# Side-chain replacements in a minibinder against MsrA

Target, bacterial peptide methionine sulfoxide reductase MsrA: MAAGRTVRRLLGAVLLALAAGATACSSGEGPAPAPVPEPAPAPRPSEGGTMPAAERRETVILAGGCFWGMEELLRAIPGVLETEVGYSGGTVPDATYEIVKKGKSGHAEAVRVVFDPARLPFEDLLGWFFRMHDPTTLDRQGNDVGTQYRSAIFCTNGGQRAAAERVKAAVDRSGKWRKPIVTRIEEAGPWYPAEEYHQDYLRKNPGGYTCHWIRD

Starting binder, 67 residues: MDEEEFFEDFLYELEFNPYVKKQFEKVKEMGVEEAFEEFKKEAEKTGNPNILIQFLKLVILVKKLGK

Predicted complex (target, then binder):
């Protein structure tokens, strides 16, 4: 059949292109000790009165697979103030895309989310997070296989950890997923911003690659 | 991944992921060979080979659903 010949030729071309990409090496050079977690954000100017600015900005690092799709969905949530894509959760210092994409750095592709907890309670943000990706696939999201594509919540304080455990358990009990929730809940470590090309990728490249959508 | 699970997962994604649906329509409209060149350019520009895995899935679905 014509479809079979076309698919076979394209399969050969795709495999050749993947093999060429797979032979490209980048060095994963000597790990340094992980830096201590970042201190709390500096205060911002008050809004709606004389309250300290810092208490209206809370940060979490969220990983749900390729950070292109995750950032696009996360930035759209009312109450999210800032998003930045990057790498976290591993021990290799000065992480870059070339290092992380090899799947051996221990880092996840992640989004650093700054949100206003008065507008968007953290548990509500996590409700959206669990609707944005498949949290049942160990070290994988859709086409993206590797530990860098794992589901994880990197908490910036103990209240976040407690809330994350509650929301994960609630999602697990909800029956929405046929498999157990495998999302890792960890304390946030060092954050390495991704290269500028990766920031706002789907805004810069409408119709670009993603494995992410909001699920009901 | 077995074949049945592959199709179930990707059919679900095609139905609910607007980015995948736009890519599916693009492959249908341009034809497979022309669309391949566009996906190949993005994979080369970004260094992300999973773009080509996605393209292959789209081609399979276009052929199966287009009869």
């Amino acid at each position: 059949m014509a479809a079979g010949r076309t698919v076979r030729r394209l399969l050969g071309a795709v495999l050749l292109a993947l093999a060429a990409g797979a032979t490209a090496c980048s060095s994963g050079e000597g790990p340094a000790p992980a830096p201590v977690p970042e201190p709390a954000p500096a205060p911002r100017p008050s809004e709606g009165g004389t309250m300290p600015a810092a208490e209206r900005r809370e940060t979490v690092i969220l990983a749900g697979g390729c950070f292109w799709g995750m950032e696009e969905l996360l930035r759209a949530i009312p109450g999210v103030l800032e998003t930045e894509v990057g790498y976290s959760g591993g021990t290799v210092p000065d992480a870059t895309y070339e290092i992380v994409k090899k799947g051996k750095s221990g880092h996840a592709e992640a989004v650093r989310v700054v949100f206003d907890p008065a507008r968007l309670p953290f548990e509500d943000l996590l409700g959206w997070f669990f609707r944005m990706h498949d949290p049942t696939t160990l070290d994988r999201q859709g086409n993206d296989v590797g530990t860098q594509y794992r589901s994880a919540i990197f908490c910036t304080n103990g209240g976040q950890r407690a809330a994350a455990e509650r929301v994960k358990a609630a999602v697990d009990r909800s029956g929405k997923w046929r498999k157990p929730i495998v999302t890792r809940i960890e304390e946030a470590g060092p954050w390495y911003p991704a290269e500028e090309y990766h920031q706002d990728y789907l805004r810069k490249n409408p119709g670009g690659y993603t494995c992410h959508w909001i699920r009901d | 991944m077995d074949e049945e699970e592959f199709f179930e997962d990707f059919l679900y994604e095609l139905e609910f992921n607007p980015y995948v649906k736009k890519q599916f329509e693009k492959v249908k409209e341009m034809g497979v060979e022309e669309a391949f060149e566009e996906f190949k350019k993005e994979a080369e520009k970004t260094g992300n080979p999973n773009i080509l895995i996605q393209f292959l899935k789209l081609v399979i679905l276009v052929k199966k659903l287009g009869k």

The site consisted mainly of target loops, carrying N143 and D144 in one segment and G207 to W213 in another, together with the helical aromatics W68 and Y201. The target also had a hydrophobic stretch near its N-terminus. All structures and outcomes here were computed, so they are plausible predictions that have not been verified by measurement. Replacements always refer to the binder.

## 1. Y19E/N50H

In helix 2, Y19 hydrogen-bonded to target E72 and lay against L202 and T210. In helix 4, N50 hydrogen-bonded to target D144 and touched N143 and Y209. With both replaced, predicted affinity fell sharply, and no reliable pose emerged. Glutamate may have been repelled by E72, or histidine may have been too bulky.

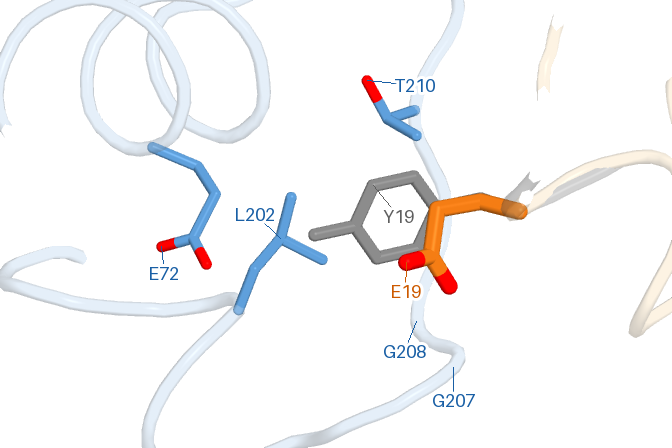
Y19E laid onto the earlier pose, with the old side chain gray, the new one orange, and target E72, L202, G207, G208 and T210 blue. Dashes in these pictures mark polar contacts in a single prediction; the text goes by what most predictions agree on, which may be fewer bonds.

## 2. Y19M/K45N/T46M

This candidate changed Y19, the partner of target E72, and two helix 3 residues: K45 grazed target N205, and T46 rested on target W68 and Y201. It was predicted to bind worse and could not be placed with confidence. Both methionines removed a hydroxyl and altered side-chain shape, either of which could have mattered.

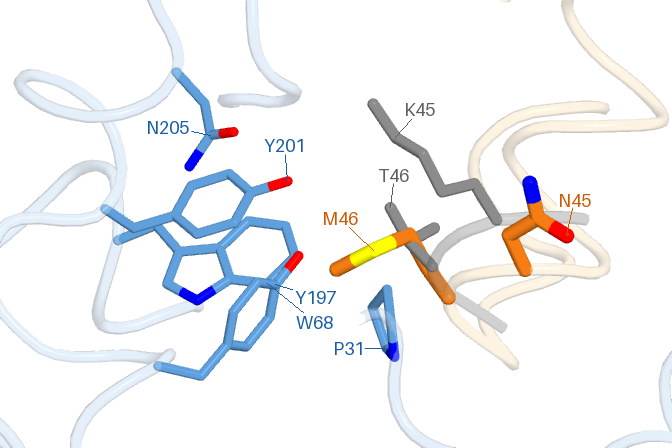
T46M and K45N with target W68, Y197, Y201 and N205.

## 3. E13R/E42A

E13 in helix 1 leaned on target W213, while E42 in helix 3 hydrogen-bonded to target Y201. The pair of replacements was predicted to be strongly deleterious, leaving the pose uncertain. Alanine's side chain could not accept the tyrosine's hydrogen bond, though the arginine may also have contributed.

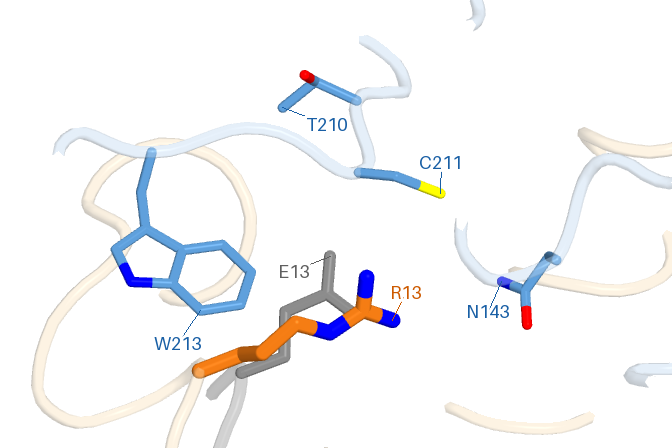
E13R with target N143, T210, C211 and W213.

## 4. F16D/I51S/L52H

F16 in helix 1 contacted target W213, and I51 in helix 4 contacted target Y209; binder L52 had no consistent partner. Predicted binding was weaker, with no dependable pose. Making these hydrophobic residues polar probably cost packing against the target's rings or within the binder.

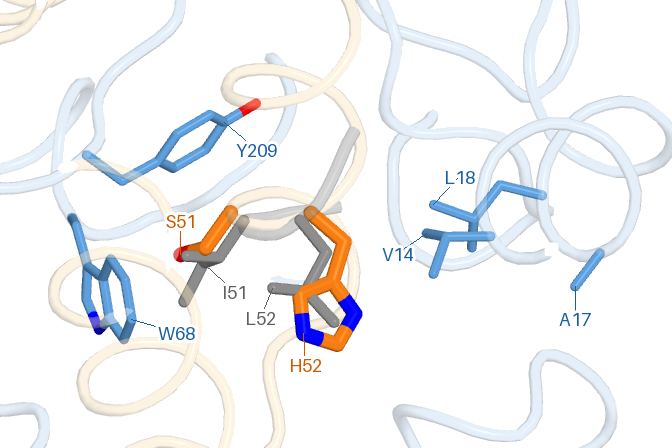
I51S and L52H with target V14, A17, L18, W68 and Y209.

## 5. E42G/T46L/I53T

E42 hydrogen-bonded to target Y201, T46 sat against target W68 and Y201, and I53 in helix 4 touched target N143. The modelled interface deteriorated greatly, and the binder's position was unresolved. Glycine removed a hydrogen-bond acceptor and may have loosened helix 3, but its effect was not isolated.

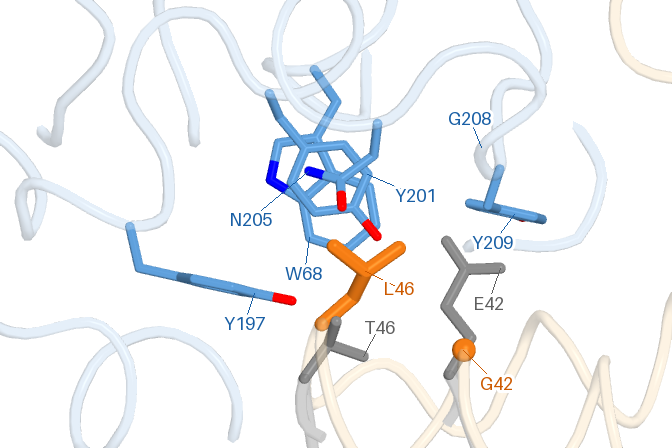
T46L and E42G laid onto the earlier pose, with target W68, Y197, Y201, G208 and Y209.

## 6. P49K/V62A

P49 at the start of helix 4 and V62 farther along it made no lasting contact with the target. Predicted affinity rose, and this candidate replaced the starting binder as the best design so far.

K49 only brushed target L18, and A62 still had no partner. Elsewhere, binder F36 gained packing against target V14, and binder N50 a hydrogen bond to target Y149. The benefit therefore seemed indirect, perhaps an adjustment of the helices caused by either replacement.

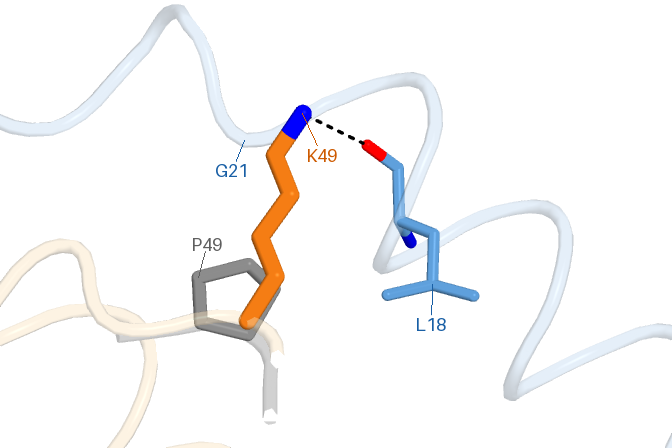
P49K with target L18 and G21.

## 7. E13P/N17I

E13 and the loop residue N17 both lay against target W213. The candidate was predicted to bind far worse than the best design so far and gave no trustworthy pose. Proline, which lacks a backbone NH, may have broken helix 1, while isoleucine may have suited the loop poorly.

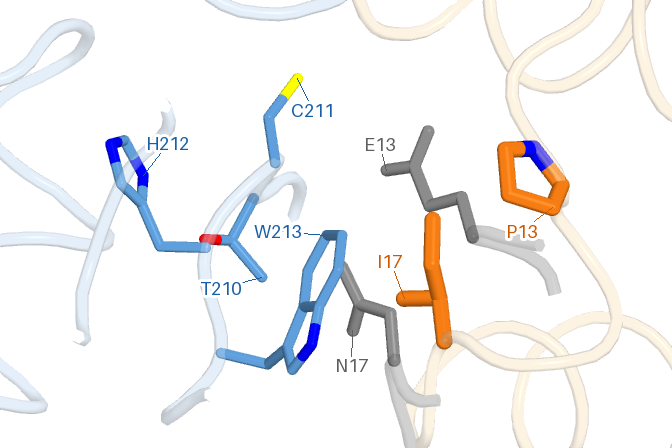
N17I and E13P laid onto the earlier pose, with target T210, C211, H212 and W213.

## 8. M1I/Q23E/K57R

The terminal M1 had no regular contact, Q23 in helix 2 skimmed target G207 to Y209, and K57 in helix 4 hydrogen-bonded to target N143. Predicted binding was much weaker, and new contacts could not be assigned. A negative charge near the target loop's carbonyls, or a bulkier group at N143, could have been responsible.

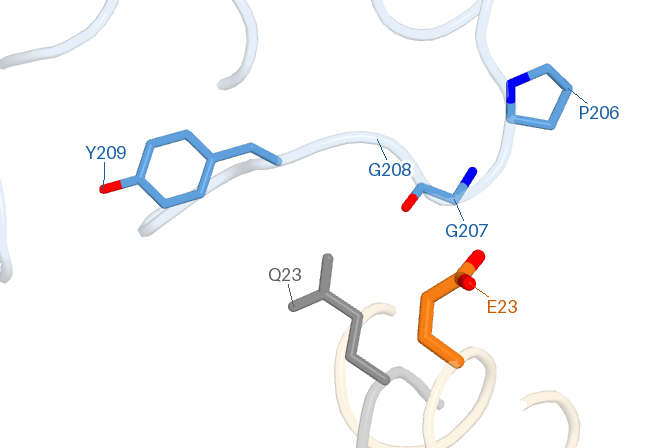
Q23E laid onto the earlier pose, with target P206, G207, G208 and Y209.

## 9. F16D/N50D

F16 now made only light contact with target W213, whereas N50 hydrogen-bonded to target D144 and Y149 and touched Y209. Predicted affinity fell steeply, with no reliable placement. Aspartate at position 50 would have faced the like charge of D144, a plausible penalty, although F16D could have shared the blame.

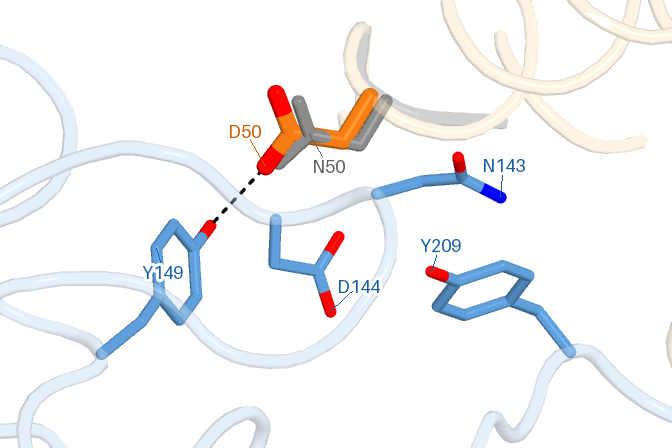
N50D with target N143, D144, Y149 and Y209.

## 10. N50A

Here N50, with its hydrogen bonds to target D144 and Y149, was replaced alone. The modelled interface improved, and N50A was carried forward with P49K/V62A.

A50 nestled against target N143, D144 and Y209 in a shifted pose. Binder N17 gained a hydrogen bond to the backbone of target T210, and binder P18 packed against that residue. Binder Y19 exchanged target T210 for G208, while binder E42 lost its hydrogen bonds to target Y201 and Y209. The small side chain apparently allowed another seating that, in this background, outweighed the lost bonds.

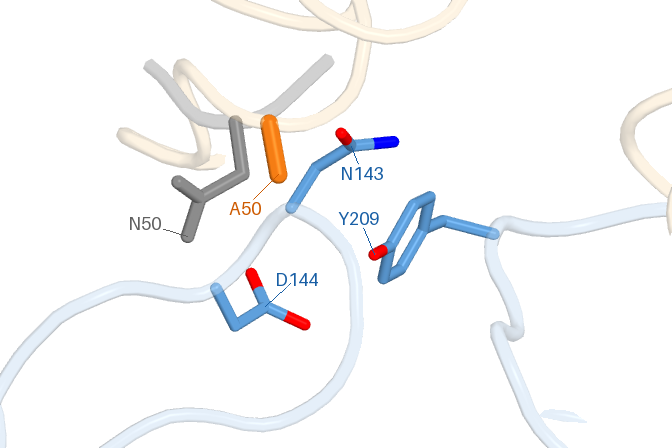
N50A with target N143, D144 and Y209, the old binder laid onto the new pose.

## 11. Q54F

Q54 in helix 4 hydrogen-bonded to target N143. Its replacement was predicted to be neutral and was not kept. F54 packed against target N143 and Y209, and the pose moved. Among other changes, binder E42 regained its bond to target Y201, while binder N17 and K22 lost theirs to the target backbone. Gains and losses seemed to cancel.

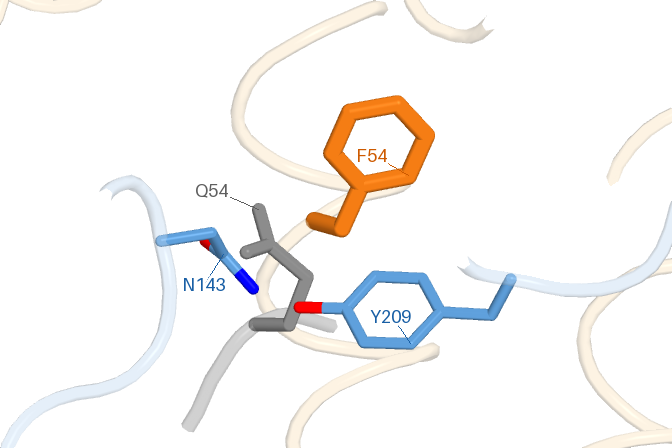
Q54F with target N143 and Y209.

## 12. L14V/N17Q/K28L

N17 hydrogen-bonded to the backbone of target T210 and touched W213; neither L14 in helix 1 nor K28 in helix 2 engaged the target steadily. The modelled interface deteriorated severely, leaving no clear pose. Glutamine may have been too long for the backbone bond, or the other replacements may have disturbed the fold.

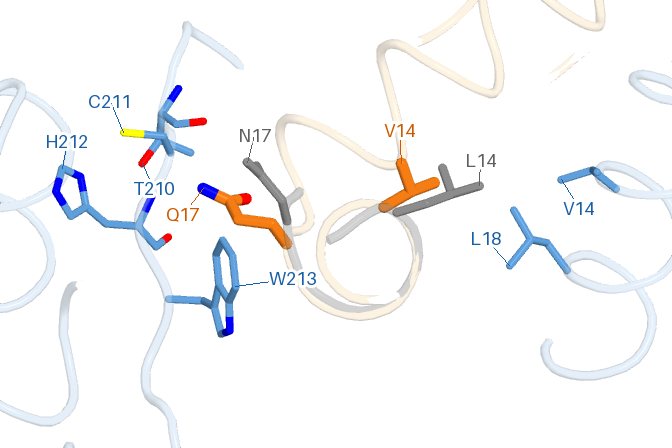
N17Q and L14V laid onto the earlier pose, with target V14, L18, T210 and W213.

## 13. L14H

L14, which had no stable target contact, was changed by itself. The candidate was predicted to bind worse. H14 found no partner either, yet the pose shifted: binder N17 and P18 lost contacts with target T210, while binder E42 and T46 gained contacts with target Y201. The leucine may have supported the interface through packing inside the binder.

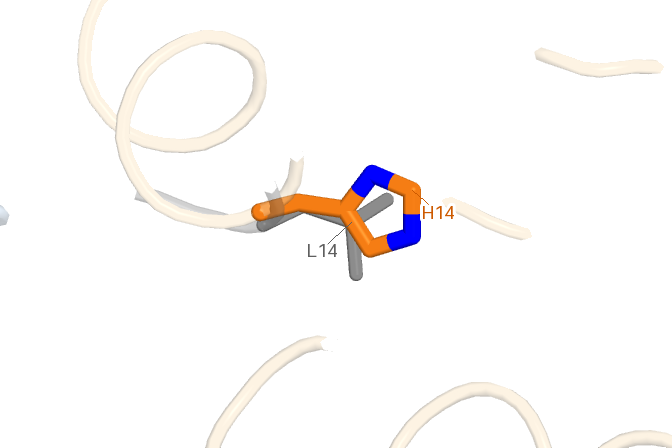
L14H, the old binder laid onto the new pose, with no target residue close enough to draw.

## 14. I51L

I51 rested against target Y209. Exchanging it for its isomer was predicted to be highly deleterious, and no convincing pose remained. Since size and hydrophobicity hardly changed, the fit at Y209 probably depended on isoleucine's branching close to the backbone.

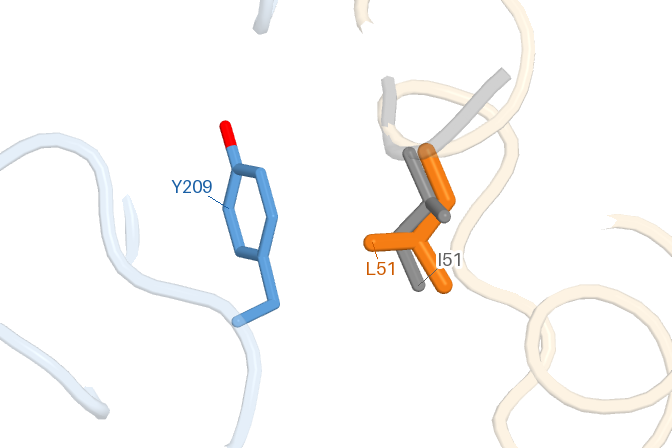
I51L laid onto the earlier pose, with target Y209.

## 15. K28Q

K28 had no persistent contact with the target. Predicted affinity was essentially unchanged, so the best design so far stayed in place. Q28 also remained unengaged, suggesting that the positive charge here mattered little.

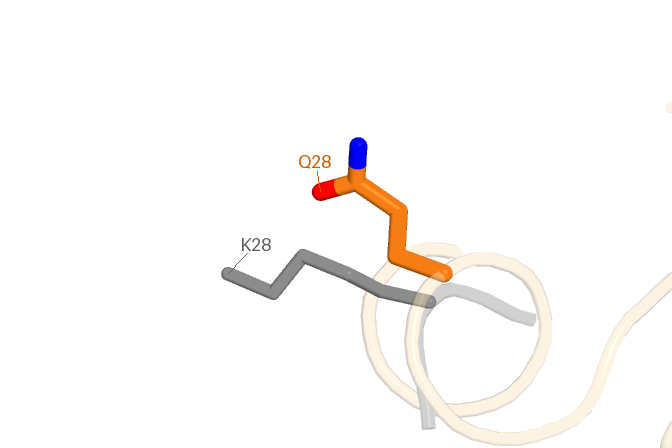
K28Q, the old binder laid onto the new pose, with no target residue near enough to show.

## 16. Y19K/E42A

Y19 lay against target G208 and Y209, which E42 touched only lightly. Predicted binding was far weaker, and the arrangement of the complex was uncertain. Flexible, charged lysine probably substituted poorly for a flat ring, although E42A had also appeared in unfavorable candidate 3.

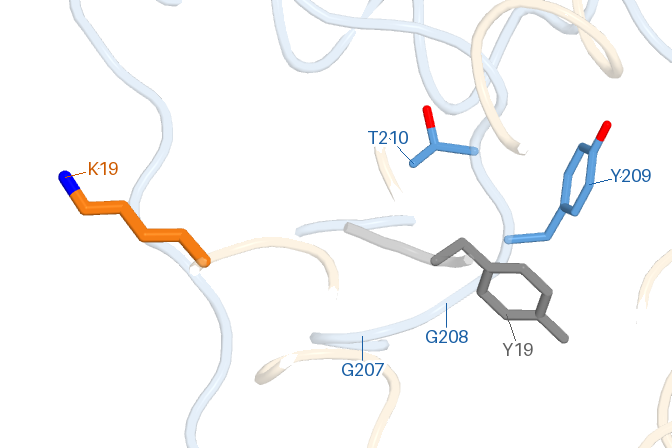
Y19K laid onto the earlier pose, with target G207, G208, Y209 and T210.

## 17. E8I/A50N/Q54F

E8 in helix 1 had no regular partner, A50 touched target N143, D144 and Y209, and Q54 hydrogen-bonded to target N143. This candidate was predicted to bind better and became the best design so far.

The restored N50 hydrogen-bonded to target D144 and Y149, and through its own backbone to N143. F54 lay against target Y209, while I8 made no steady contact. As the pose shifted, binder P18 met target W213, Y19 met target T210, and E42 bonded to target Y201; binder N17 and K22 lost their bonds to the target backbone.

Q54F alone had been neutral, and alanine had earlier outperformed asparagine. N50 and F54 may thus have favored the same pose, although a contribution from E8I could not be excluded.

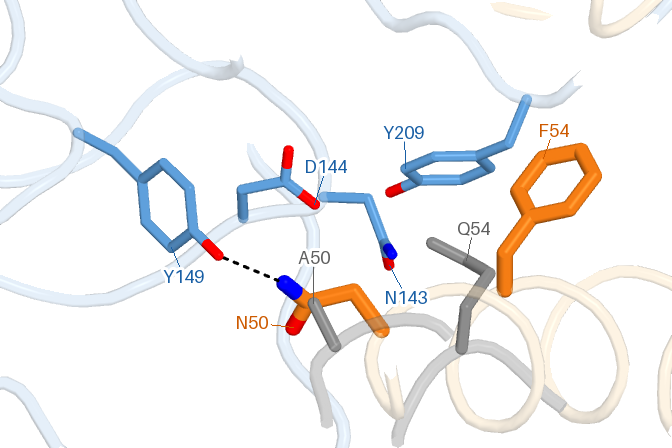
A50N and Q54F with target N143, D144, Y149 and Y209.

## 18. K49G/I51N/K57R

K49 grazed target L18, I51 packed against target W68 and Y209, and K57 hydrogen-bonded to target N143. Predicted affinity fell substantially. G49 had no partner, N51 kept only a faint contact with Y209, and R57 retained the hydrogen bond but approached the positive target R140. The pose shifted, and binder E42 lost its bond to target Y201. Lost hydrophobic packing and charge repulsion were both plausible causes.

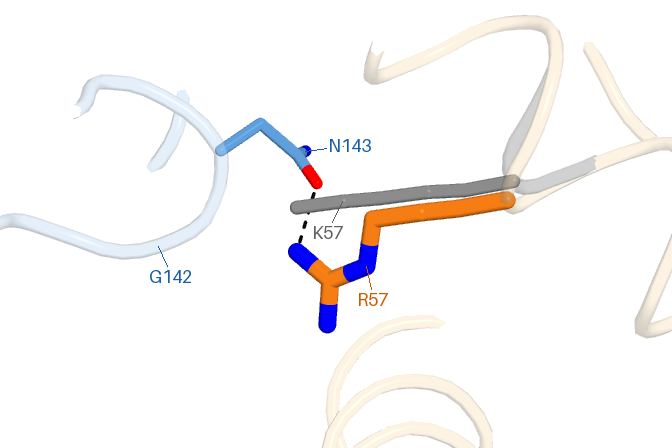
K57R with target G142 and N143, the old binder laid onto the new pose.

## The resulting design

The best design overall was candidate 17: MDEEEFFIDFLYELEFNPYVKKQFEKVKEMGVEEAFEEFKKEAEKTGNKNILIFFLKLVILAKKLGK

It differed from the start by E8I/P49K/Q54F/V62A and was predicted to bind far better, with a confidently modelled interface.

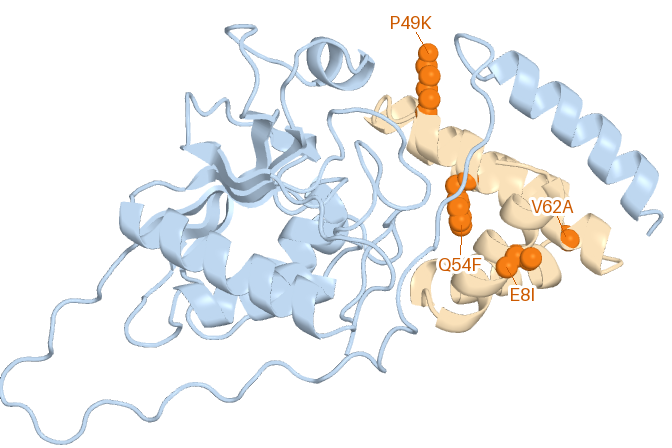
The whole final complex, with the target pale blue, the binder pale orange, and side chains that differ from the start as orange spheres.

## What the target wanted from a binder

The predictions favored closely fitted packing around target Y209 and W68, with isoleucine at binder position 51, threonine at 46 and, alongside N50 and I8, phenylalanine at 54. Binder N17, P18 and Y19 covered the target loop from G208 to W213. Every candidate that replaced N17, Y19, E42 or T46 fared worse, though none of these was changed alone.

The favored polar partners were binder E42 for target Y201 and binder K57 for target N143. Position 50, facing target D144, suited a small, uncharged residue, either alanine or asparagine depending on the background. The binder's hydrophobic V32, F36, L52, I53, L56 and V59 met the target's stretch from L10 to L18, but their individual contributions were untested.

The predictions argued most directly against leucine at binder position 51 and histidine at 14. Combined replacements also suggested avoiding polar residues at 51, an acid facing target D144, arginine near target R140, and proline or glycine within the contact helices.